# Designing a minibinder against peptide deformylase

Peptide deformylase is an enzyme that removes the formyl group from newly made bacterial proteins, and our target comes from Gammaproteobacteria. The site consists mostly of loops, bordered by short stretches of helix and strand.

Target sequence: MKKAQILAFGEPSLHIPSAEVDFNDPDLSDEIEQLIVALKEFQYELGWGRAMAAPQIGINKRMIAIRINQKSQVLINPQITRTSSEKMVVWDDCMSMPNIAVEVERHCSIDIRYTDESGQQCSLTNTDRDFSELLQHEIDHLDGIVMTDRIISGGAVIQRDLVEKYEGQRGASKTT

The binder has 64 residues, forming two helices and a tail.

Starting binder: GLSPGERAYVLMINYYKDKIKESKSKKKIKKYKRNLRNVKAAFAYYLERKAKGEIDDKPGKESQ

Here is the predicted structure of the unmutated complex.
């Protein structure tokens, strides 16, 4: 199993649109495994982070991995099919630029369609605010869009270590 | 003054410069130098897109 390196902003992979996954590609199974392992290892190394897009490890294909509660899943060829009219301002962070957090605007909820690792078509509807922002961030990577492209007008840029102190000031509001 | 996006890239450049100065490991220094080179390139690309009107990145409250 190869150990992937996370790419920093400026690497070409992060700034170009990624290609749709071809399920007949003989490298696909290995690349999915590389992405899952990379996310797990960087999550442990950094102590934070729940998702990674394949371009962040130099695989310019449209897939993302999510690892929450020690469970990993991969979303292949994800497509946003609906966005809420309600939006929120959140602190965004990224493993490819680990020392800062930036204020961005995200839809409070989205619907997506995707293919899972087994080739089954899946969907998520009415995602909660936390998962909505995560998915929007990772899908942006697949389009070569990074968080510094999304900073709101007049938005703050802070050291990432400070996010917990500022979370309640300009973070997402809950609908509950 | 600097816009929020410009400030983000300046902070990242300074972060890697500081990491290079502080590191005693040649392996880590090589990694940070690569990261610094890449962030400088990303900043240049960001400024190019901003100049073309492809990014709406206006100065914040600190522009006064």
């Amino acid at each position: 199993m190869k150990k992937a390196q996370i790419l920093a902003f400026g690497e070409p992979s992060l700034h170009i649109p990624s290609a749709e996954v071809d399920f007949n590609d003989p490298d696909l199974s290995d690349e999915i495994e590389q992405l899952i392992v990379a996310l797990k290892e960087f999550q442990y190394e950094l102590g934070w982070g729940r998702a990674m897009a394949a371009p962040q490890i130099g695989i310019n294909k449209r897939m993302i991995a999510i690892r929450i509660n020690q469970k990993s899943q991969v979303l292949i060829n994800p497509q946003i099919t609906r966005t809420s009219s309600e939006k929120m301002v959140v602190w965004d962070d990224c493993m490819s630029m680990p020392n800062i957090a930036v204020e961005v605007e995200r839809h409070c909820s989205i619907d997506i369609r995707y293919t899972d690792e087994s080739g089954q078509q899946c969907s998520l509807t009415n995602t909660d605010r936390d998962f909505s922002e995560l998915l929007q961030h990772e899908i942006d990577h697949l389009d070569g869009i990074v968080m510094t492209d999304r900073i709101i007008s007049g938005g703050a840029v802070i050291q990432r270590d400070l996010v917990e102190k500022y979370e309640g000031q300009r973070g997402a509001s809950k609908t509950t | 003054g600097l816009s929020p996006g410009e400030r983000a890239y300046v902070l990242m450049i300074n972060y890697y410069k500081d990491k290079i100065k502080e590191s005693k490991s040649k392996k880590k220094i090589k990694k940070y130098k690569r990261n610094l080179r890449n962030v400088k390139a990303a900043f240049a690309y960001y400024l190019e897109r901003k100049a073309k009107g492809e990014i709406d990145d206006k100065p914040g409250k600190e522009s006064q």

All structures and binding effects here come from prediction, so they are plausible guesses rather than measurements. Each design makes one mutation in the parent, the best design up to that point.

## The face of helix 2

The first design changes binder Asn38 to Tyr. The asparagine rests against target Gly10 and Glu11, hydrogen bonding to the latter. The mutation is predicted to be advantageous and is kept. Tyrosine gives up that bond but extends the packing to target Pro12, while binder Tyr15 gains contact with target Met97 and Pro98. This patch may reward nonpolar surface more than a polar bond.

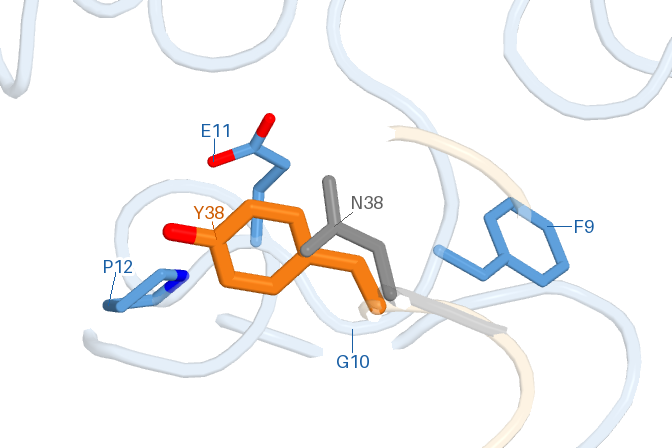
Binder Asn38 to Tyr beside target Gly10, Glu11 and Pro12, with the old side chain gray, the new one orange and target residues blue. In every panel, a dashed line is a polar contact in that particular model; the text follows the consensus of the predictions, so the two can differ.

Next comes binder Tyr46 to His, where the tyrosine only grazes target Thr148. This is predicted to be advantageous, and the design becomes the parent. Histidine makes the same faint contact, so its own interactions do not explain the gain. Elsewhere, binder Pro4 picks up packing against target Ile151, and binder Ala42 against target Phe9.

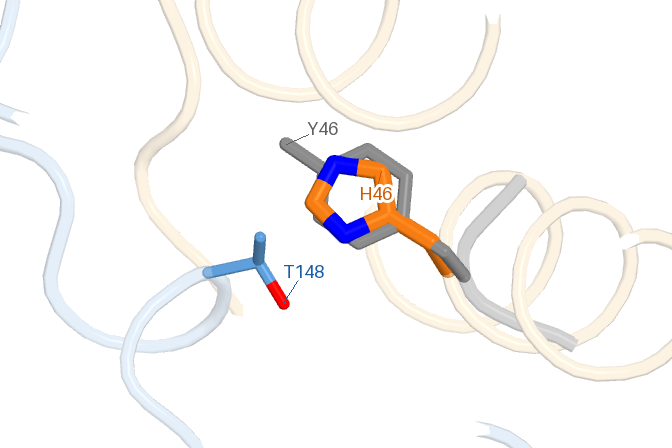
Binder Tyr46 to His near target Thr148.

## The tyrosines of helix 1

Binder Tyr16, which brushes target Ala8 and Ser96, is changed to His. The prediction is that this is damaging, so the parent stays. Histidine has no lasting contact with the target, which suggests that the longer ring's light touch is useful.

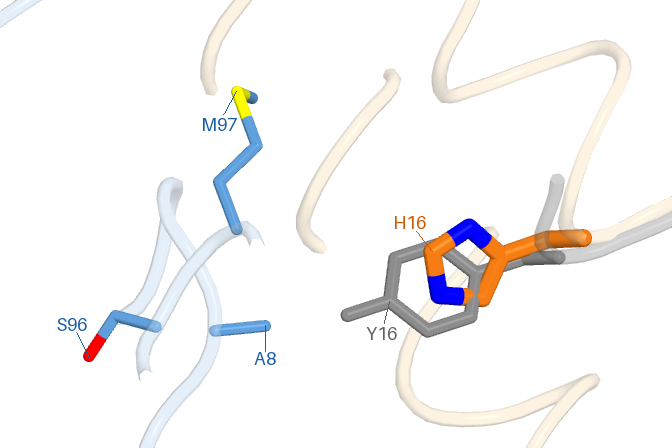
Binder Tyr16 to His with target Ala8, Ser96 and Met97.

Binder Tyr9 to Gln replaces a residue that both packs against target Thr148 and hydrogen bonds to it. The mutation is predicted to be severely damaging and is dropped. No reliable bound arrangement emerges. Glutamine can form hydrogen bonds too, so the missing ingredient is probably the reach and rigid surface of the aromatic ring.

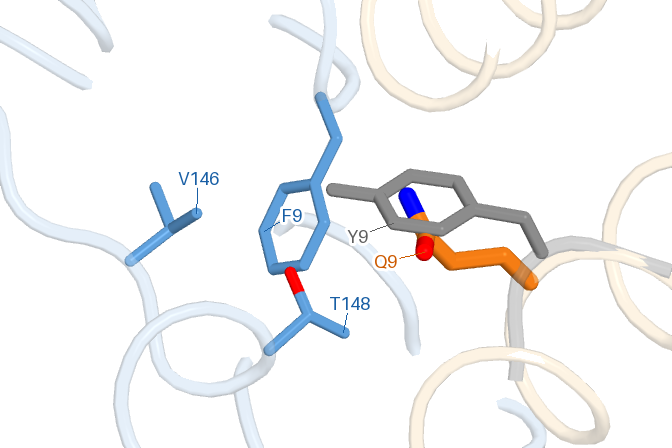
Binder Tyr9 to Gln, overlaid on the parent's pose, with target Phe9, Val146 and Thr148.

## Helix 2 along the target's N-terminal region

Binder Val39 to Ile alters a position whose backbone hydrogen bonds to that of target Phe9. The swap is predicted to be tolerated, with no real gain, and valine stays. Isoleucine packs against Phe9 in place of that bond, perhaps an even trade.

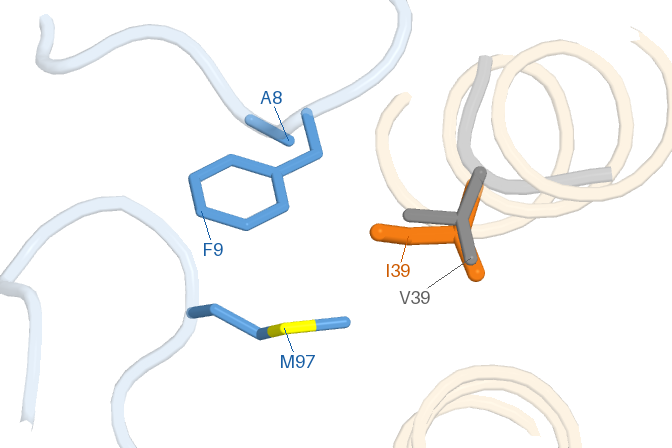
Binder Val39 to Ile with target Ala8, Phe9 and Met97.

One turn along, binder Ala42 also lies against target Phe9. Changing Ala42 to Gly is predicted to be advantageous, and glycine is carried forward. It only skims target Phe9 and Gly10, but binder Tyr45 now packs on target His15, and binder Met12 on target Pro98. Glycine usually destabilizes a helix, yet removing the methyl group may let this one settle more comfortably against the target.

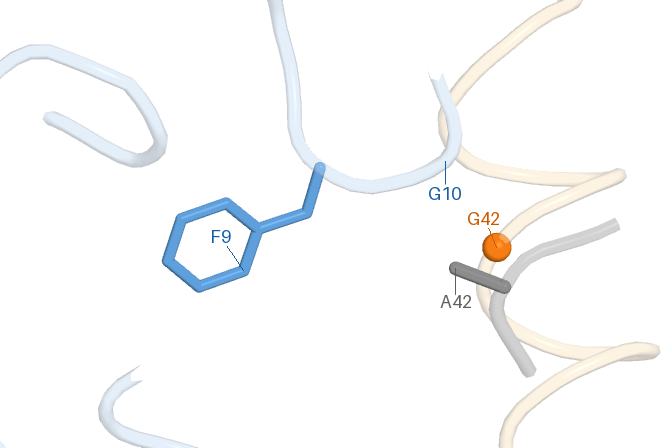
Binder Ala42 to Gly beside target Phe9 and Gly10.

Binder Lys31 forms a salt bridge with target Glu45. Lys31 to Arg is predicted to be neutral and is not adopted. Arginine makes the same bridge, so either positive side chain appears to serve.

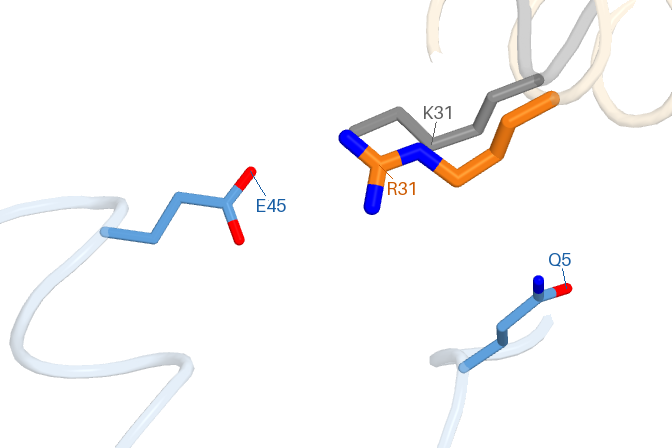
Binder Lys31 to Arg with target Gln5 and Glu45.

## The target's Met97 loop and the binder's tail

Binder Met12 to Gly removes a side chain that lies across target Met97, Pro98 and Asn99. The change is predicted to be advantageous and passes into the parent. Glycine has only slight contact with Met97 and Asn99, while the backbone of neighboring binder Leu11 gains a hydrogen bond to Asn99. Methionine may have been hindering the fit of helix to loop, despite its packing.

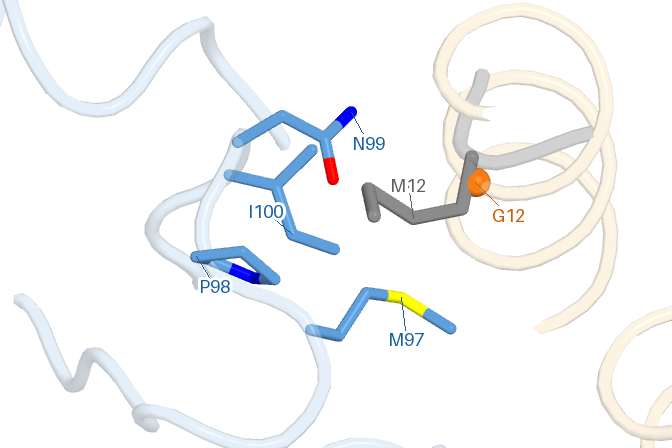
Binder Met12 to Gly beside target Met97, Pro98, Asn99 and Ile100.

In the tail, binder Glu62 has no persistent target contact. Glu62 to Asn is predicted to be tolerated, leaving the parent as it is. Asparagine is equally detached, so the lost charge probably matters little.

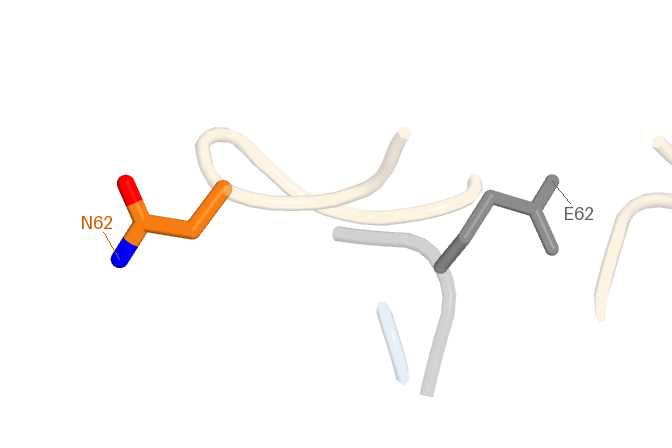
Binder Glu62 to Asn, with the old binder overlaid on the new pose and no target residue near enough to draw.

Binder Asp56 to Asn concerns a tail residue that just reaches target Ile151. Predicted binding hardly changes, and aspartate is retained. Asparagine brushes target Ile151 and Ser153, apparently too lightly to matter.

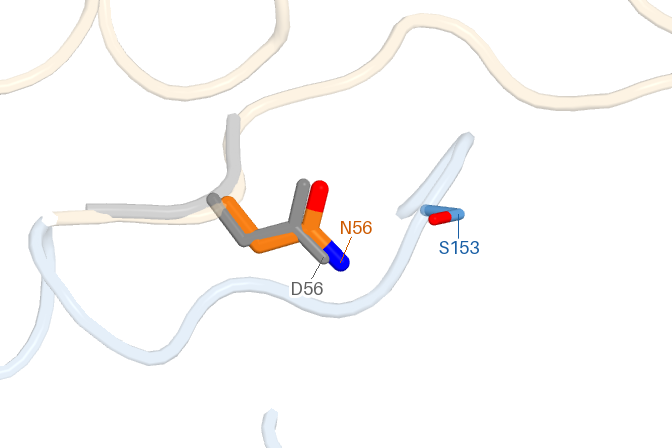
Binder Asp56 to Asn near target Ser153.

Back on helix 1, binder Tyr15 covers target Pro98 and Asn99. Tyr15 to Ser is predicted to be damaging and is discarded. Serine hydrogen bonds to Asn99, but the ring's packing disappears, along with the bond from binder Leu11 to Asn99 and the contact of binder Tyr38 with target Pro12. Aromatic rings pack well against proline, and a small polar group seems a poor substitute.

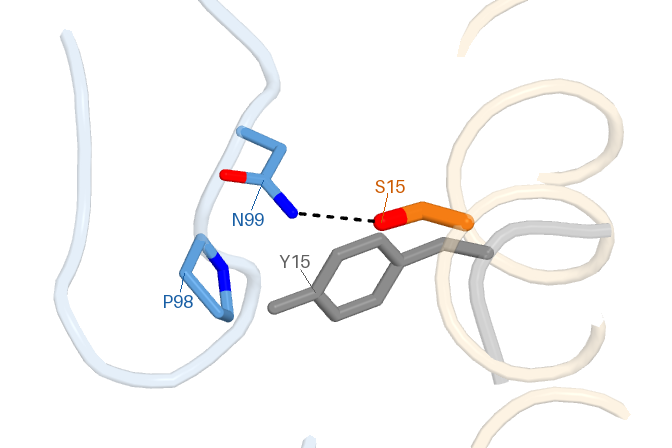
Binder Tyr15 to Ser with target Pro98 and Asn99.

## Helix 2 and the binder's N terminus

Binder Val39, in light contact with target Ala8, Phe9 and Met97 in the current parent, is changed to Leu. The prediction is again that a larger side chain is tolerated, and valine remains. Leucine packs against Ala8 and Phe9. As with isoleucine, there seems to be room for extra bulk but no reward for it.

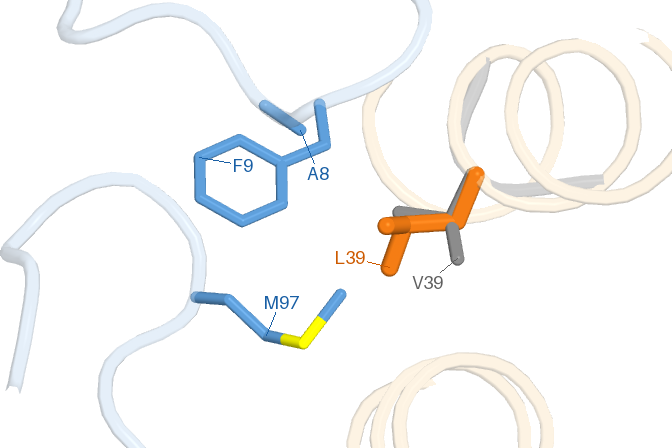
Binder Val39 to Leu with target Ala8, Phe9 and Met97.

Binder His46 to Gln revisits a position on the fringe of target Thr148 and Asp149. It is predicted to be damaging, so histidine stays. Glutamine grazes the same residues, and the contacts do not reveal why histidine outperforms both it and tyrosine.

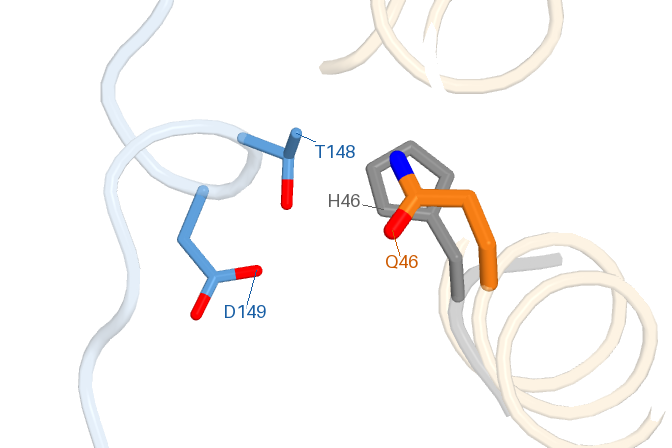
Binder His46 to Gln near target Thr148 and Asp149.

At the start of the chain, binder Gly1 makes no regular contact with the target. Gly1 to Gln is predicted to be neutral and is left out. Glutamine finds no partner either, as expected of a free end.

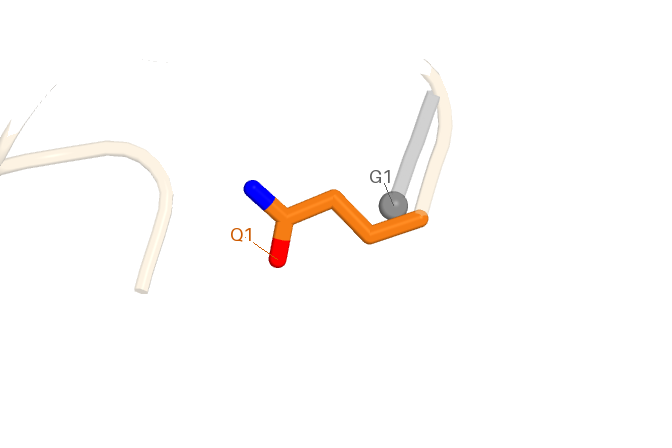
Binder Gly1 to Gln, with no target residue close enough to show.

Binder Leu47 to Lys changes a helix 2 residue that also lies off the interface. The added charge is predicted to be tolerated, though it is not carried forward. Lysine likewise stays clear of the target, which probably explains the indifference.

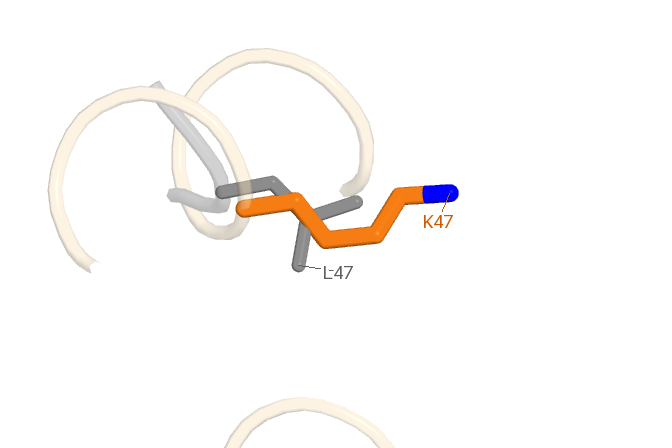
Binder Leu47 to Lys, with no target residue within drawing range.

## Along the target's loops

Near the start of helix 1, binder Pro4 nestles against target Ile151, Gly154 and Gly155. Pro4 to Ile is predicted to be damaging, and proline is kept. Isoleucine holds on to Ile151 and Gly155 and reaches target Ala156 and Val157. New hydrogen bonds form elsewhere, but the backbone bond between binder Lys58 and target Gly154 is lost. The compact proline may suit this glycine-rich turn by leaving room for the tail to dock.

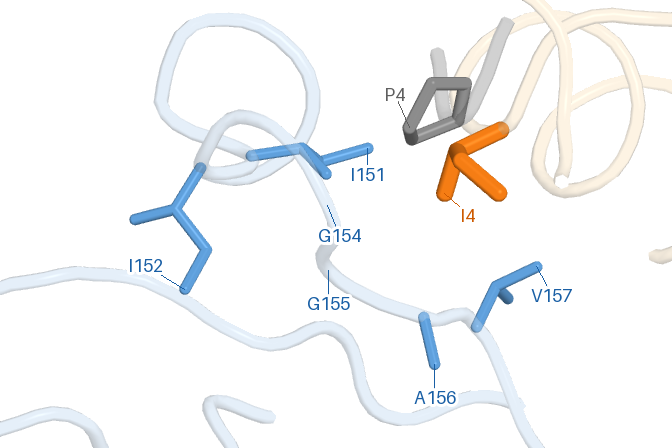
Binder Pro4 to Ile with target Ile151, Gly154, Gly155, Ala156 and Val157.

Binder Gly12 to Glu puts a side chain where glycine lightly meets target Met97 and Asn99. This is predicted to be tolerated, and glycine stays. Glutamate packs on both residues, while binder Tyr15 loses contact with target Pro98. Size alone therefore seems not to explain why methionine does less well.

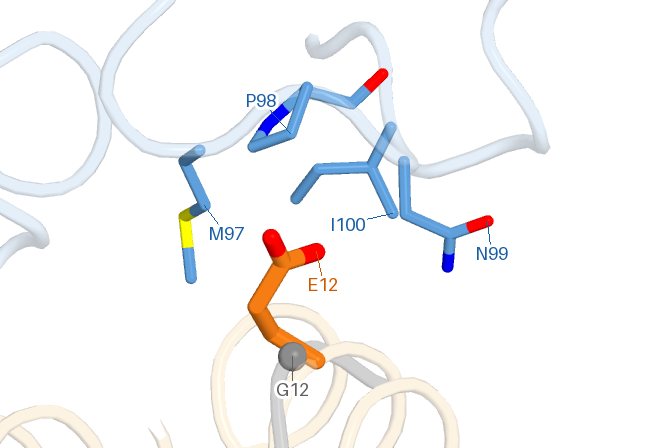
Binder Gly12 to Glu with target Met97, Pro98, Asn99 and Ile100.

Binder Tyr38 spans target Gly10, Glu11 and Pro12. With Tyr38 to Val, predicted binding is about the same, and the parent is unchanged. Valine packs against target Ala8, Gly10 and Glu11, while binder Asn35 loses its contact with Ala8. Nonpolar packing thus appears to matter more here than an aromatic ring or reaching Pro12.

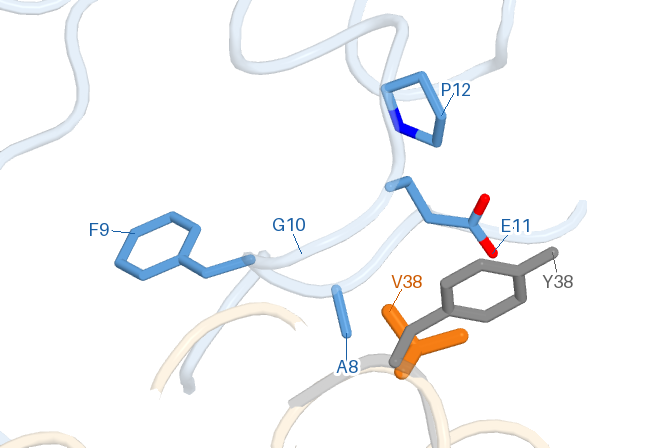
Binder Tyr38 to Val with target Ala8, Gly10, Glu11 and Pro12.

## The interface as a whole

The best design combines Asn38 to Tyr, Tyr46 to His, Ala42 to Gly and Met12 to Gly. It is predicted to bind far better than the starting binder, with a confidently modelled interface.

Final binder: GLSPGERAYVLGINYYKDKIKESKSKKKIKKYKRNLRYVKAGFAYHLERKAKGEIDDKPGKESQ

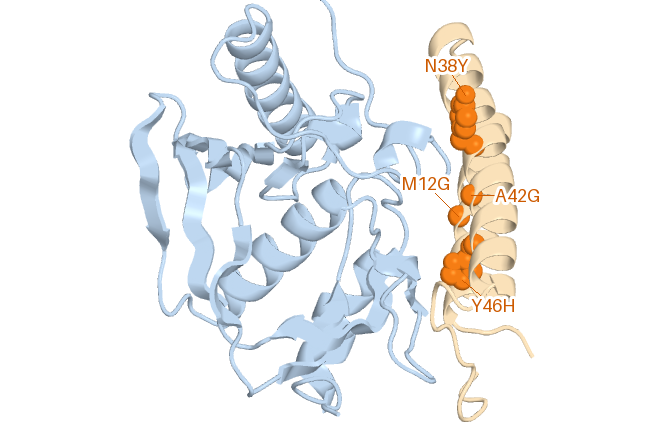
The final complex, with the target pale blue, the binder pale orange and the mutated side chains as orange spheres.

On helix 1, the predictions favor tyrosine above all at binder position 9, where it hydrogen bonds to target Thr148 and packs against target Phe9 and Met97. They also favor tyrosines at 15, over target Pro98 and Asn99, and at 16, plus a compact proline at 4 beside the target's glycine-rich turn. Position 12 does better with glycine or glutamate than with methionine.

On helix 2, they favor a packing side chain such as tyrosine or valine at 38, an aliphatic one at 39, glycine at 42 and histidine at 46. Lysine or arginine serves at 31. Salt bridges from binder Arg34 to target Glu11 and from binder Arg49 to target Asp149 are present in both the starting and final models, though neither is tested by mutation.

The changes to avoid, by prediction, are smaller polar residues in place of the helix 1 tyrosines, isoleucine at 4 and glutamine at 46. Extra contacts alone are no assurance of better predicted binding at this site.